The target is a SWIM-type domain-containing protein from Cunninghamellaceae.

Target sequence: MNEQQSESLLNEVLGTIQHSKEMTYDQVRVLHCLLGNTVVEALHLIDTDSVARLECGDQAKRHLYRIQDTVEAPKEKKETQLCFLLPRHCTCGVFLSSVICEQKALVCRHVLAALLFEALQRQQGIITLDEETFAEILYTWNPPTTHRT

Starting nanobody, numbered sequentially along the chain: QVQLQESGGGLVQAGGSLRLSCAASGRSIDDYAMGWFRQAPGKEREFVATIYGFLDYTYYTDSVKGRFTISRDNAKNTVYLQMNSLKPDDTAVYYCAALSRVGGIPRRPESYDYWGQGTQVTVSS

Here is the predicted structure of the unmutated complex.
């Protein structure tokens, strides 16, 4: 399966999750075949309430995702990442190295957690901010992403 | 078809621990999402925990998070529920269940194809 076919399948599965608002056993099997352990890490982030959607403006048109990484993976530091879904982007070093540079992964665990948060239509973790606070977060929390180990 | 038999229930003081076992036969637990459910007198059967047989993912209902641990031993074809810090509200018949149904949702009891007979857990104050 090439990268374009893999991304299409990911998007199709996310769409079916959004219709049901729950993950079925088969959907987890498909995602695991497609993304490997990244699925387990993303589900852990959701199950530990580590995903927050920060939004502002009318109809919550401006939004981003704050991911408090609680996954205990080897060599992984616990830190906060910011994600966007339009286009898909994350401040973590894995996104830069494996998704962008090496093109070995479709998504990092943080982007996948944000995608699943939206598909599951979670209401816990939505934080409404005023426009000034939201803009400050964008301005100050957009550093270059790296794995500096 | 898989057949499931729970064991390890009993009477325990509040704050105590029990370990439930669910022995599976006929098919490998790798083929299923394995779940624990419980039913207190006068209540509907409720979800407790699930583990996928094919990967290390576990999910718990909120009231047992941090106290209960679901695990598996594929060599023995057995699923466990370690229950710590037991409370009188945990008193129920505990059921093991297996899900292979297309479109099945692990936290919903109607999604599960196979069920054990149940084992009683009673927590006294």
């Amino acid at each position: 399966m090439n990268e374009q076919q893999s991304e299409s399948l990911l998007n199709e599965v996310l769409g079916t999750i959004q219709h049901s608002k729950e993950m079925t056993y088969d959907q987890v099997r498909v995602l695991h075949c497609l993304l490997g352990n990244t699925v387990v890490e993303a589900l852990h982030l959701i199950d530990t309430d580590s995903v927050a959607r920060l939004e502002c403006g009318d109809q919550a048109k401006r939004h981003l995702y704050r991911i408090q990484d609680t996954v205990e993976a080897p060599k992984e530091k616990k830190e906060t990442q910011l994600c966007f879904l339009l286009p898909r982007h994350c401040t973590c070093g894995v996104f830069l190295s494996s998704v962008i540079c090496e093109q070995k992964a479709l998504v990092c665990r943080h982007v996948l957690a944000a995608l699943l948060f939206e598909a599951l239509q979670r209401q816990q973790g939505i934080i409404t901010l005023d426009e000034e606070t939201f803009a400050e977060i964008l301005y100050t929390w957009n550093p270059p992403t790296t794995h500096r180990t | 078809q898989v057949q499931l038999q729970e064991s390890g229930g009993g009477l325990v003081q509040a704050g105590g621990s029990l370990r439930l076992s669910c022995a599976a036969s006929g098919r490998s637990i790798d083929d299923y999402a394995m779940g624990w459910f419980r039913q207190a007198p006068g209540k509907e059967r409720e979800f407790v925990a699930t583990i996928y047989g094919f990967l290390d993912y576990t999910y718990y209902t909120d009231s047992v998070k941090g106290r209960f641990t679901i695990s598996r031993d594929n060599a023995k074809n057995t699923v466990y529920l370690q229950m710590n810090s037991l409370k009188p509200d945990d008193t129920a018949v505990y059921y093991c269940a297996a899900l292979s149904r297309v479109g099945g949702i692990p936290r919903r009891p109607e999604s599960y194809d196979y069920w054990g007979q149940g084992t009683q857990v009673t927590v006294s104050s």

Every structure here is modeled, so read each effect on binding as a prediction rather than a measurement.

Does the nanobody's Y57F variant retain, exceed, or fall short of the predicted binding of the starting design, our first template?

Result: It falls short. Y57, in CDR2, rests against target L43 and hydrogen-bonds to target D47. Phenylalanine lacks the hydroxyl, and the variant cannot be placed reliably, suggesting that the bond helps hold the starting pose.

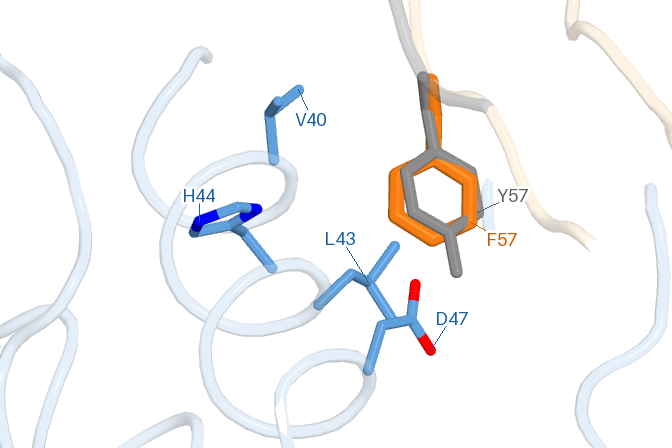
Y57F is laid onto the earlier pose near target V40, L43, H44 and D47, with the old side chain gray, the new one orange and target residues blue. These views use one predicted model apiece and draw its polar contacts as dashes; the description keeps to bonds found in a majority of the models.

Do L55Y and I105N improve predicted recognition of the target?

Result: No, recognition worsens. In the template, L55 in CDR2 touches target H32, and I105 in CDR3 touches target E22. The variant's pose is uncertain, so neither added bulk nor added polarity can be singled out.

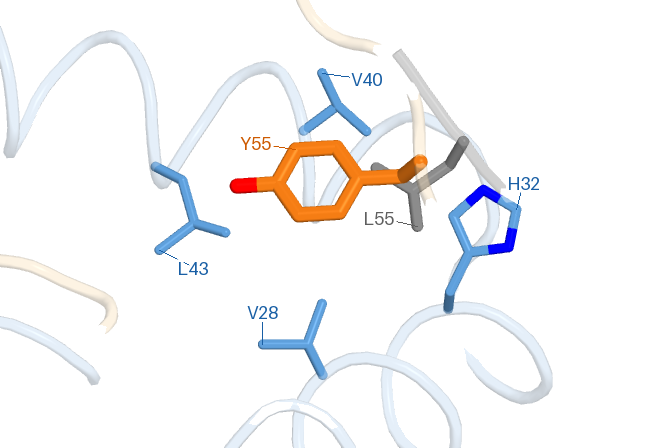
L55Y is shown with target V28, H32, V40 and L43.

Does the Y52P and S100N variant retain less predicted affinity than the template?

Result: Yes, it retains less. Y52 in CDR2 lies against target Y25 and V28, while S100 in CDR3 only grazes that tyrosine. No dependable pose emerges. Proline removes the ring and restricts the backbone, a plausible but unisolated cause.

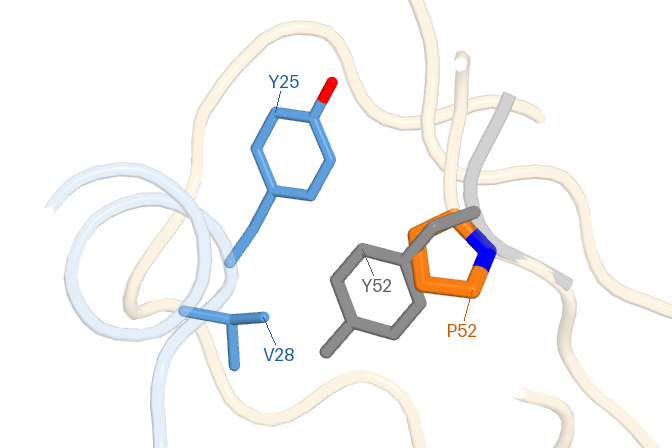
Y52P is laid onto the earlier pose beside target Y25 and V28.

In predicted binding, are Y59F and G103R an improvement or a regression?

Result: A regression. Y59, at the edge of CDR2, contacts target D47, and G103 in CDR3 skims target T24 and D26. Arginine may need more room than glycine leaves, but the variant's placement is too uncertain to tell.

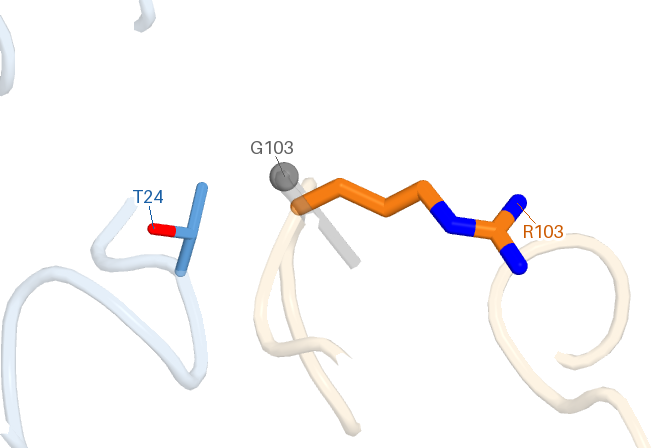
G103R is laid onto the earlier pose near target T24.

Does R108Y retain, exceed, or fall short of the template's modeled binding?

Result: It exceeds it. This CDR3 position trades a salt bridge with target E22 for a hydrogen bond to the same residue, and binder L55 gains contact with target V40. A neutral polar group apparently suffices here. R108Y joins the template.

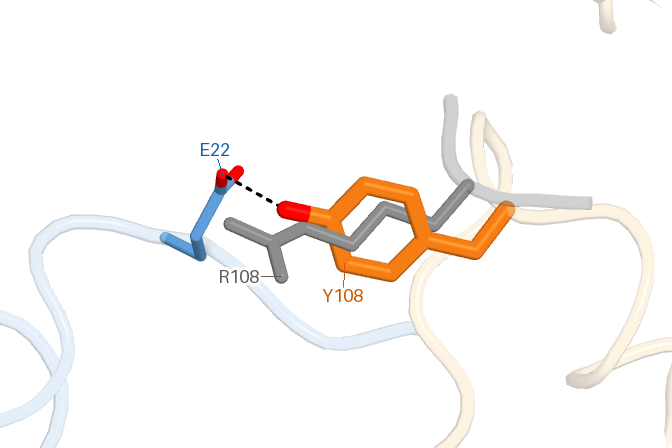
R108Y is shown with target E22.

Are Y57W and R107K expected to improve recognition?

Result: No, it worsens sharply. Y57 contacts target L43 and hydrogen-bonds to target D47, while R107 in CDR3 forms a salt bridge with target E22. Tryptophan is bulkier and lacks the hydroxyl, and lysine keeps the charge with less reach. Without a trustworthy pose, either could be responsible.

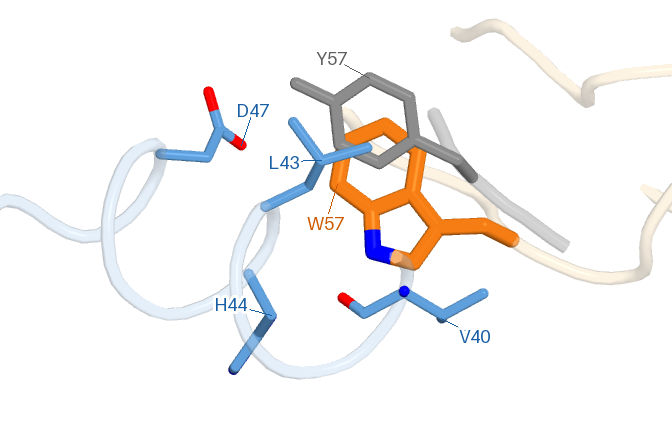
Y57W is shown with target V40, L43, H44 and D47.

Does the Y52R and Y57L variant retain less predicted affinity than the template?

Result: No, it holds far more. Where Y52 lay against target Y25 and V28, R52 hydrogen-bonds to target Y25 and forms a salt bridge with target D47. L57 gives up tyrosine's bond to that aspartate and nestles against target V40, L43 and H44. The pair seems to divide the work, with arginine meeting the acid and leucine covering a largely nonpolar helical patch.

The pose also shifts. Binder D31 gains a salt bridge with target R29, and the backbone of binder A33 bonds to target Y25, which loses its packing with binder A33 and L99 and its backbone bond with binder G104. Both changes enter the template.

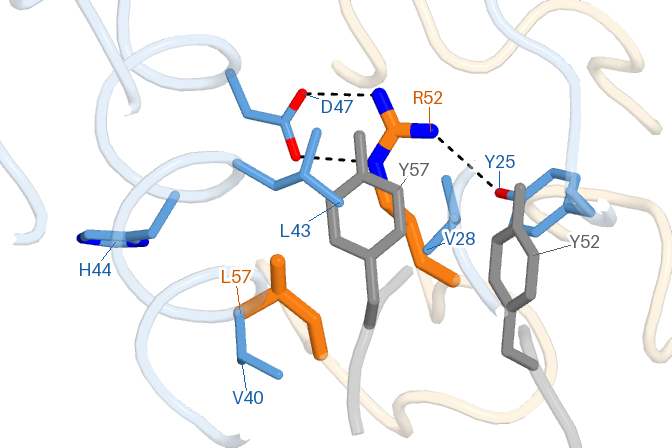
Y57L and Y52R are shown with target Y25, V28, V40, L43, H44 and D47.

Are L55I and P106I a predicted improvement or a regression?

Result: An improvement. Position 55 moves its contact from target V28 to V40, while I106 in CDR3 touches target D47 as proline did. In CDR1, binder D30 gains a backbone hydrogen bond and a salt bridge with target R29. These gains may outweigh a few lost contacts and the approach of binder D31 to the like-charged target D26. Both changes carry forward, with their separate effects unknown.

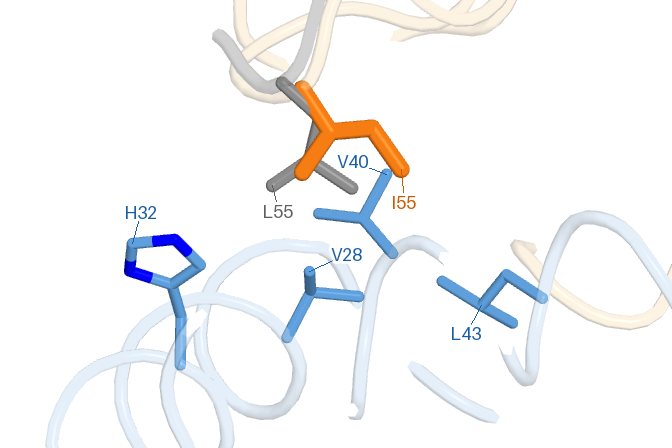
L55I is shown with target V28, H32, V40 and L43.

Do Y32M and R52E retain, exceed, or fall short of the template's computed binding?

Result: They fall far short. Position 32 in CDR1 only brushes target Y25 with either side chain. E52 loses arginine's hydrogen bond to target Y25 and replaces the salt bridge to target D47 with a like-charge encounter. That reversal is the likelier cause.

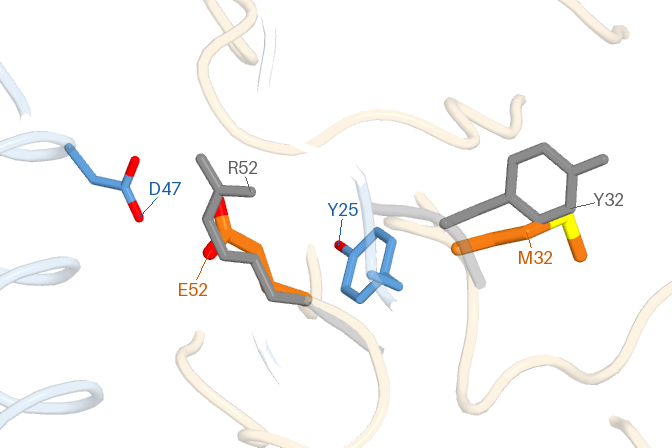
R52E and Y32M are shown with target Y25 and D47.

Do D30I and Y59K improve modeled recognition?

Result: No, it becomes much worse, and no convincing pose is found. Isoleucine cannot keep D30's salt bridge with target R29. Lysine might seem suited to target D47, but it replaces a ring that already hydrogen-bonds there and lies against target T48. Either loss could matter.

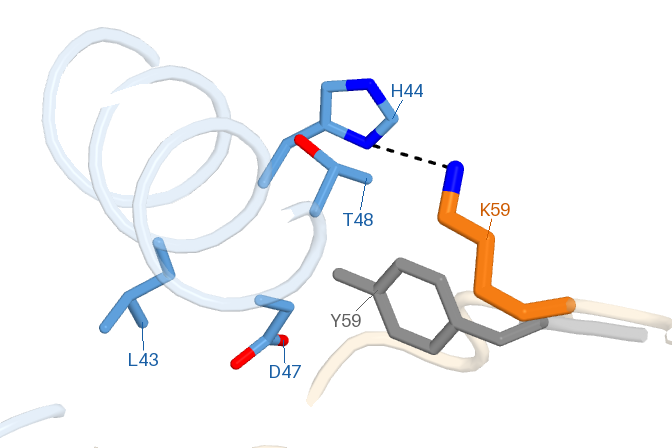
Y59K is shown with target L43, H44, D47 and T48.

Does the Y59F and R101S variant retain less expected affinity?

Result: No, it retains about the same, and the template stays. F59 loses the bond to target D47 but still touches target T48. In CDR3, S101 only skims target E22 and M23, whereas arginine rested against the glutamate. Neither the hydroxyl nor the long side chain appears essential in this pose.

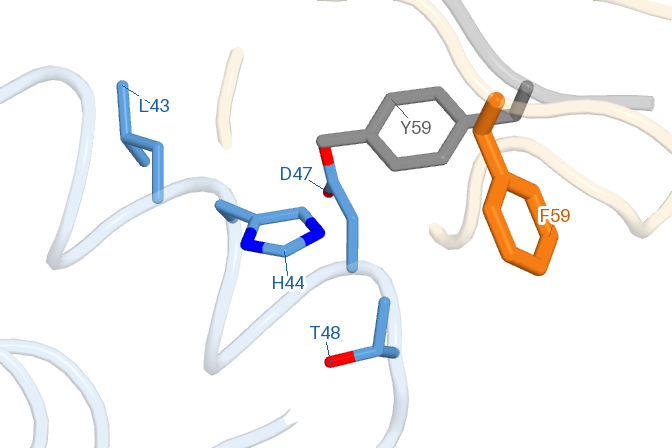
Y59F is shown with target L43, H44, D47 and T48.

In predicted binding, is D31E an improvement or a regression?

Result: A large regression. D31 pairs with target R29 despite the nearby target D26. Glutamate keeps the charge but loses the salt bridge and merely grazes target Y25, while binder Y108 loses its current hydrogen bond, to target Q124. Side-chain length seems to matter as well as charge.

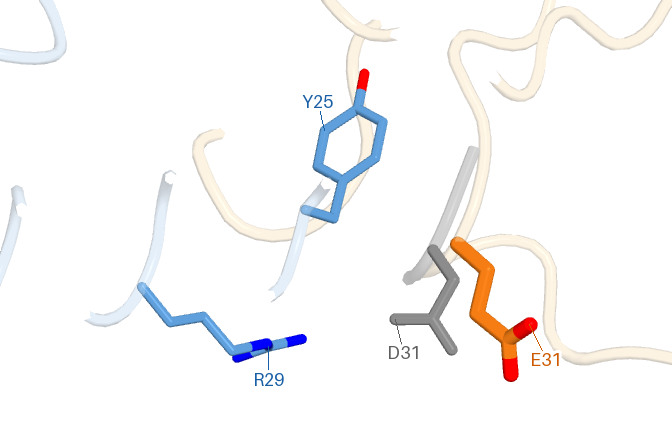
D31E is shown with target Y25 and R29.

Does G103L retain, exceed, or fall short of the template's predicted binding?

Result: It falls far short. Leucine preserves glycine's backbone bond to target R122 and adds packing with target M23 and L120, but binder D30 loses both links to target R29. Bulk here may displace the nanobody enough to cost a more valuable contact elsewhere.

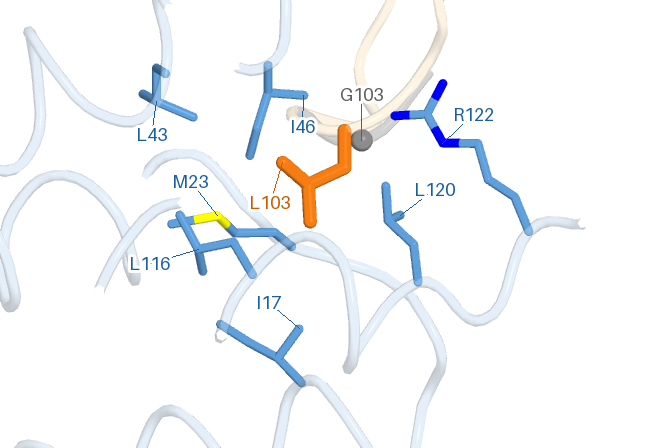
G103L is shown with target I17, M23, L43, I46, L116, L120 and R122.

Is Y32H predicted to improve recognition?

Result: No, recognition is essentially unaffected. Histidine, like tyrosine, hardly reaches target Y25, so this position probably contributes little directly. Binder I55 picks up contact with target L43, but the template stays.

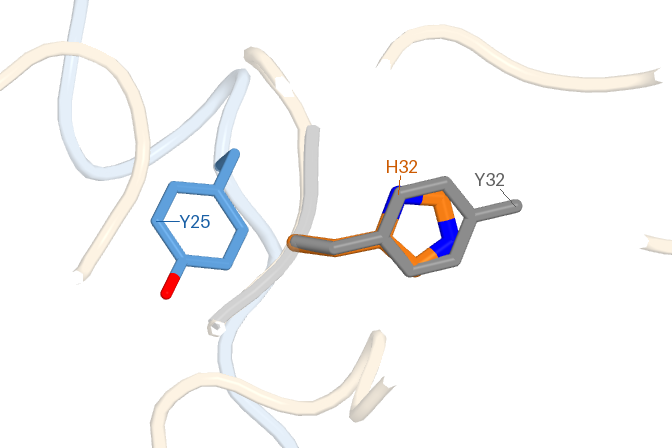
Y32H is shown with target Y25.

Does the L57Y and I106P variant retain less modeled affinity?

Result: Yes, far less, with no reliable pose. These starting residues replace L57, against target V40, L43 and H44, and I106, against target D47. Proline was already tolerated alongside R52, so the likelier problem is that tyrosine no longer fits the shifted pose.

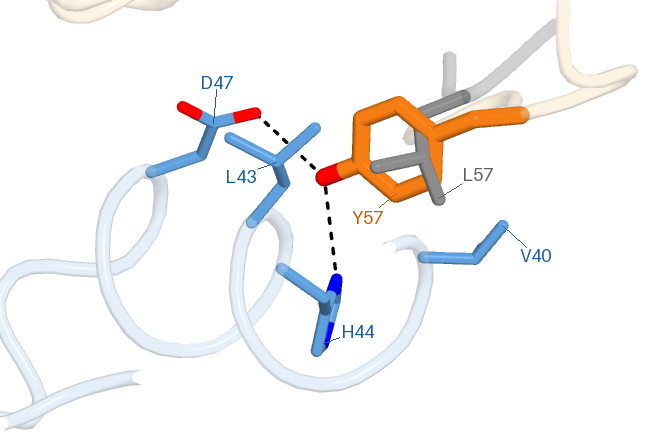
L57Y is shown with target V40, L43, H44 and D47.

Are S100A and R101I a computed improvement or a regression?

Result: A large regression. Position 100 remains at the fringe of target Y25, losing a faint touch with target M23, and I101 lies against target E22 as arginine did. These small contact differences do not explain the drop.

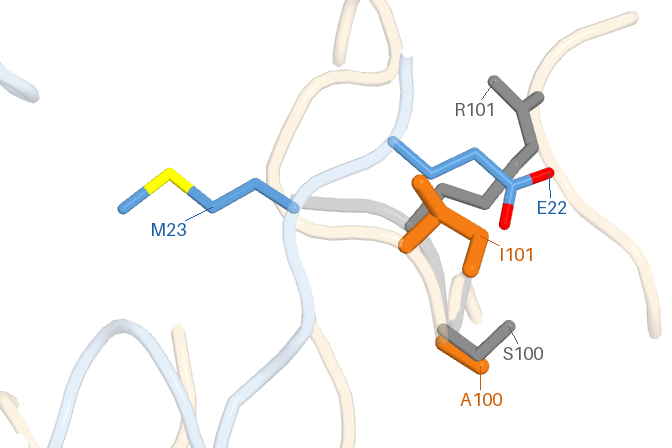
R101I and S100A are shown with target E22 and M23.

Do G53K and I105Y retain, exceed, or fall short of the template's expected binding?

Result: They fall far short. G53 in CDR2 only skirts target Y25, and I105 skirts target R122 and Q124. Both replacements are larger and might crowd the interface or reshape their loops, but the pose is too uncertain to say.

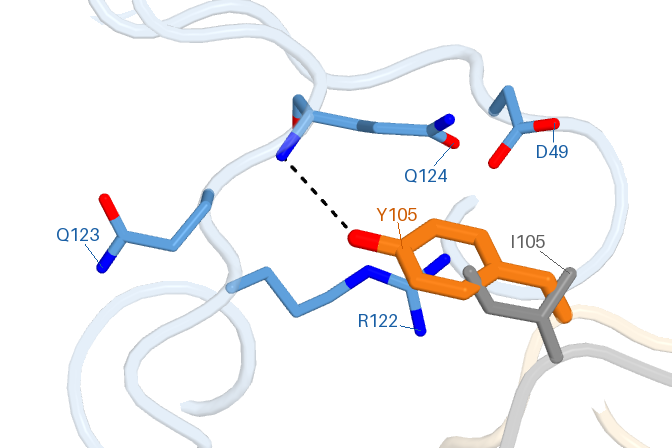
I105Y is shown with target D49, R122, Q123 and Q124.

Do D31I and R107H improve predicted recognition?

Result: No, it worsens greatly. D31 pairs with target R29, and R107 now pairs with target D49, but neither replacement keeps a stable target contact. Binder D30 and A33 also lose their backbone bonds. Removing two salt bridges plausibly loosens both CDR1 and CDR3.

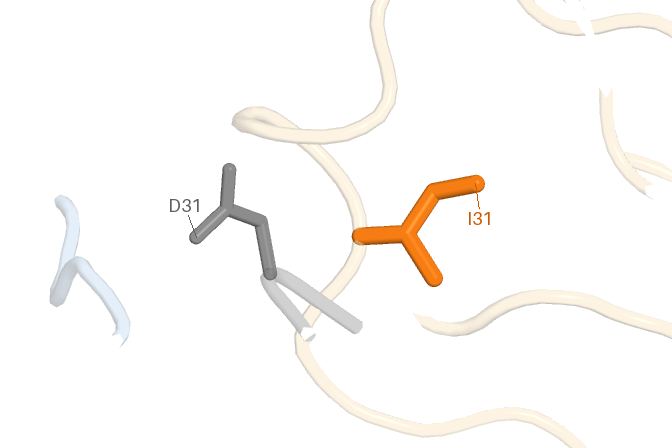
D31I is shown with the old binder laid onto the new pose and no target residue close enough to draw.

The best design overall carries Y52R, L55I, Y57L, P106I and R108Y. It is predicted to bind far better than the start, with a confidently modeled interface.

Final nanobody: QVQLQESGGGLVQAGGSLRLSCAASGRSIDDYAMGWFRQAPGKEREFVATIRGFIDLTYYTDSVKGRFTISRDNAKNTVYLQMNSLKPDDTAVYYCAALSRVGGIIRYPESYDYWGQGTQVTVSS

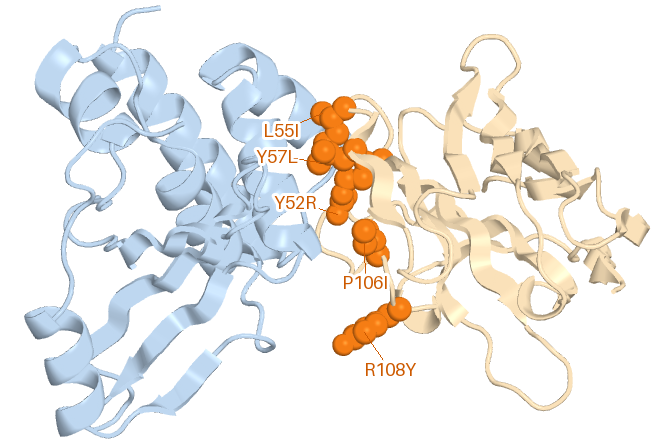
The whole final complex shows the target in pale blue, the binder in pale orange and side chains that differ from the start as orange spheres.

The predictions favor a binder that matches charges around a nonpolar helical patch. They keep aspartates at binder positions 30 and 31 for target R29, arginine at 52 for target D47 and Y25, and arginine at 107 for target D49. Aliphatic I55 and L57 cover target V40, L43 and H44, while binder F54 lies across target V28, R29 and H32, and a ring at 59 meets target T48. In CDR3, V102 packs against target M23, T24, Y25, V28 and L43, glycine at 103 bonds to target R122, I106 touches target D47, and tyrosine at 108 hydrogen-bonds to target Q124.

In this pose, the models argue against lengthening D31 or adding bulk at 103. With less certainty, because those changes came in pairs, they also disfavor an acid at 52, a large aromatic at 57, and removing the charges at 30, 31 or 107.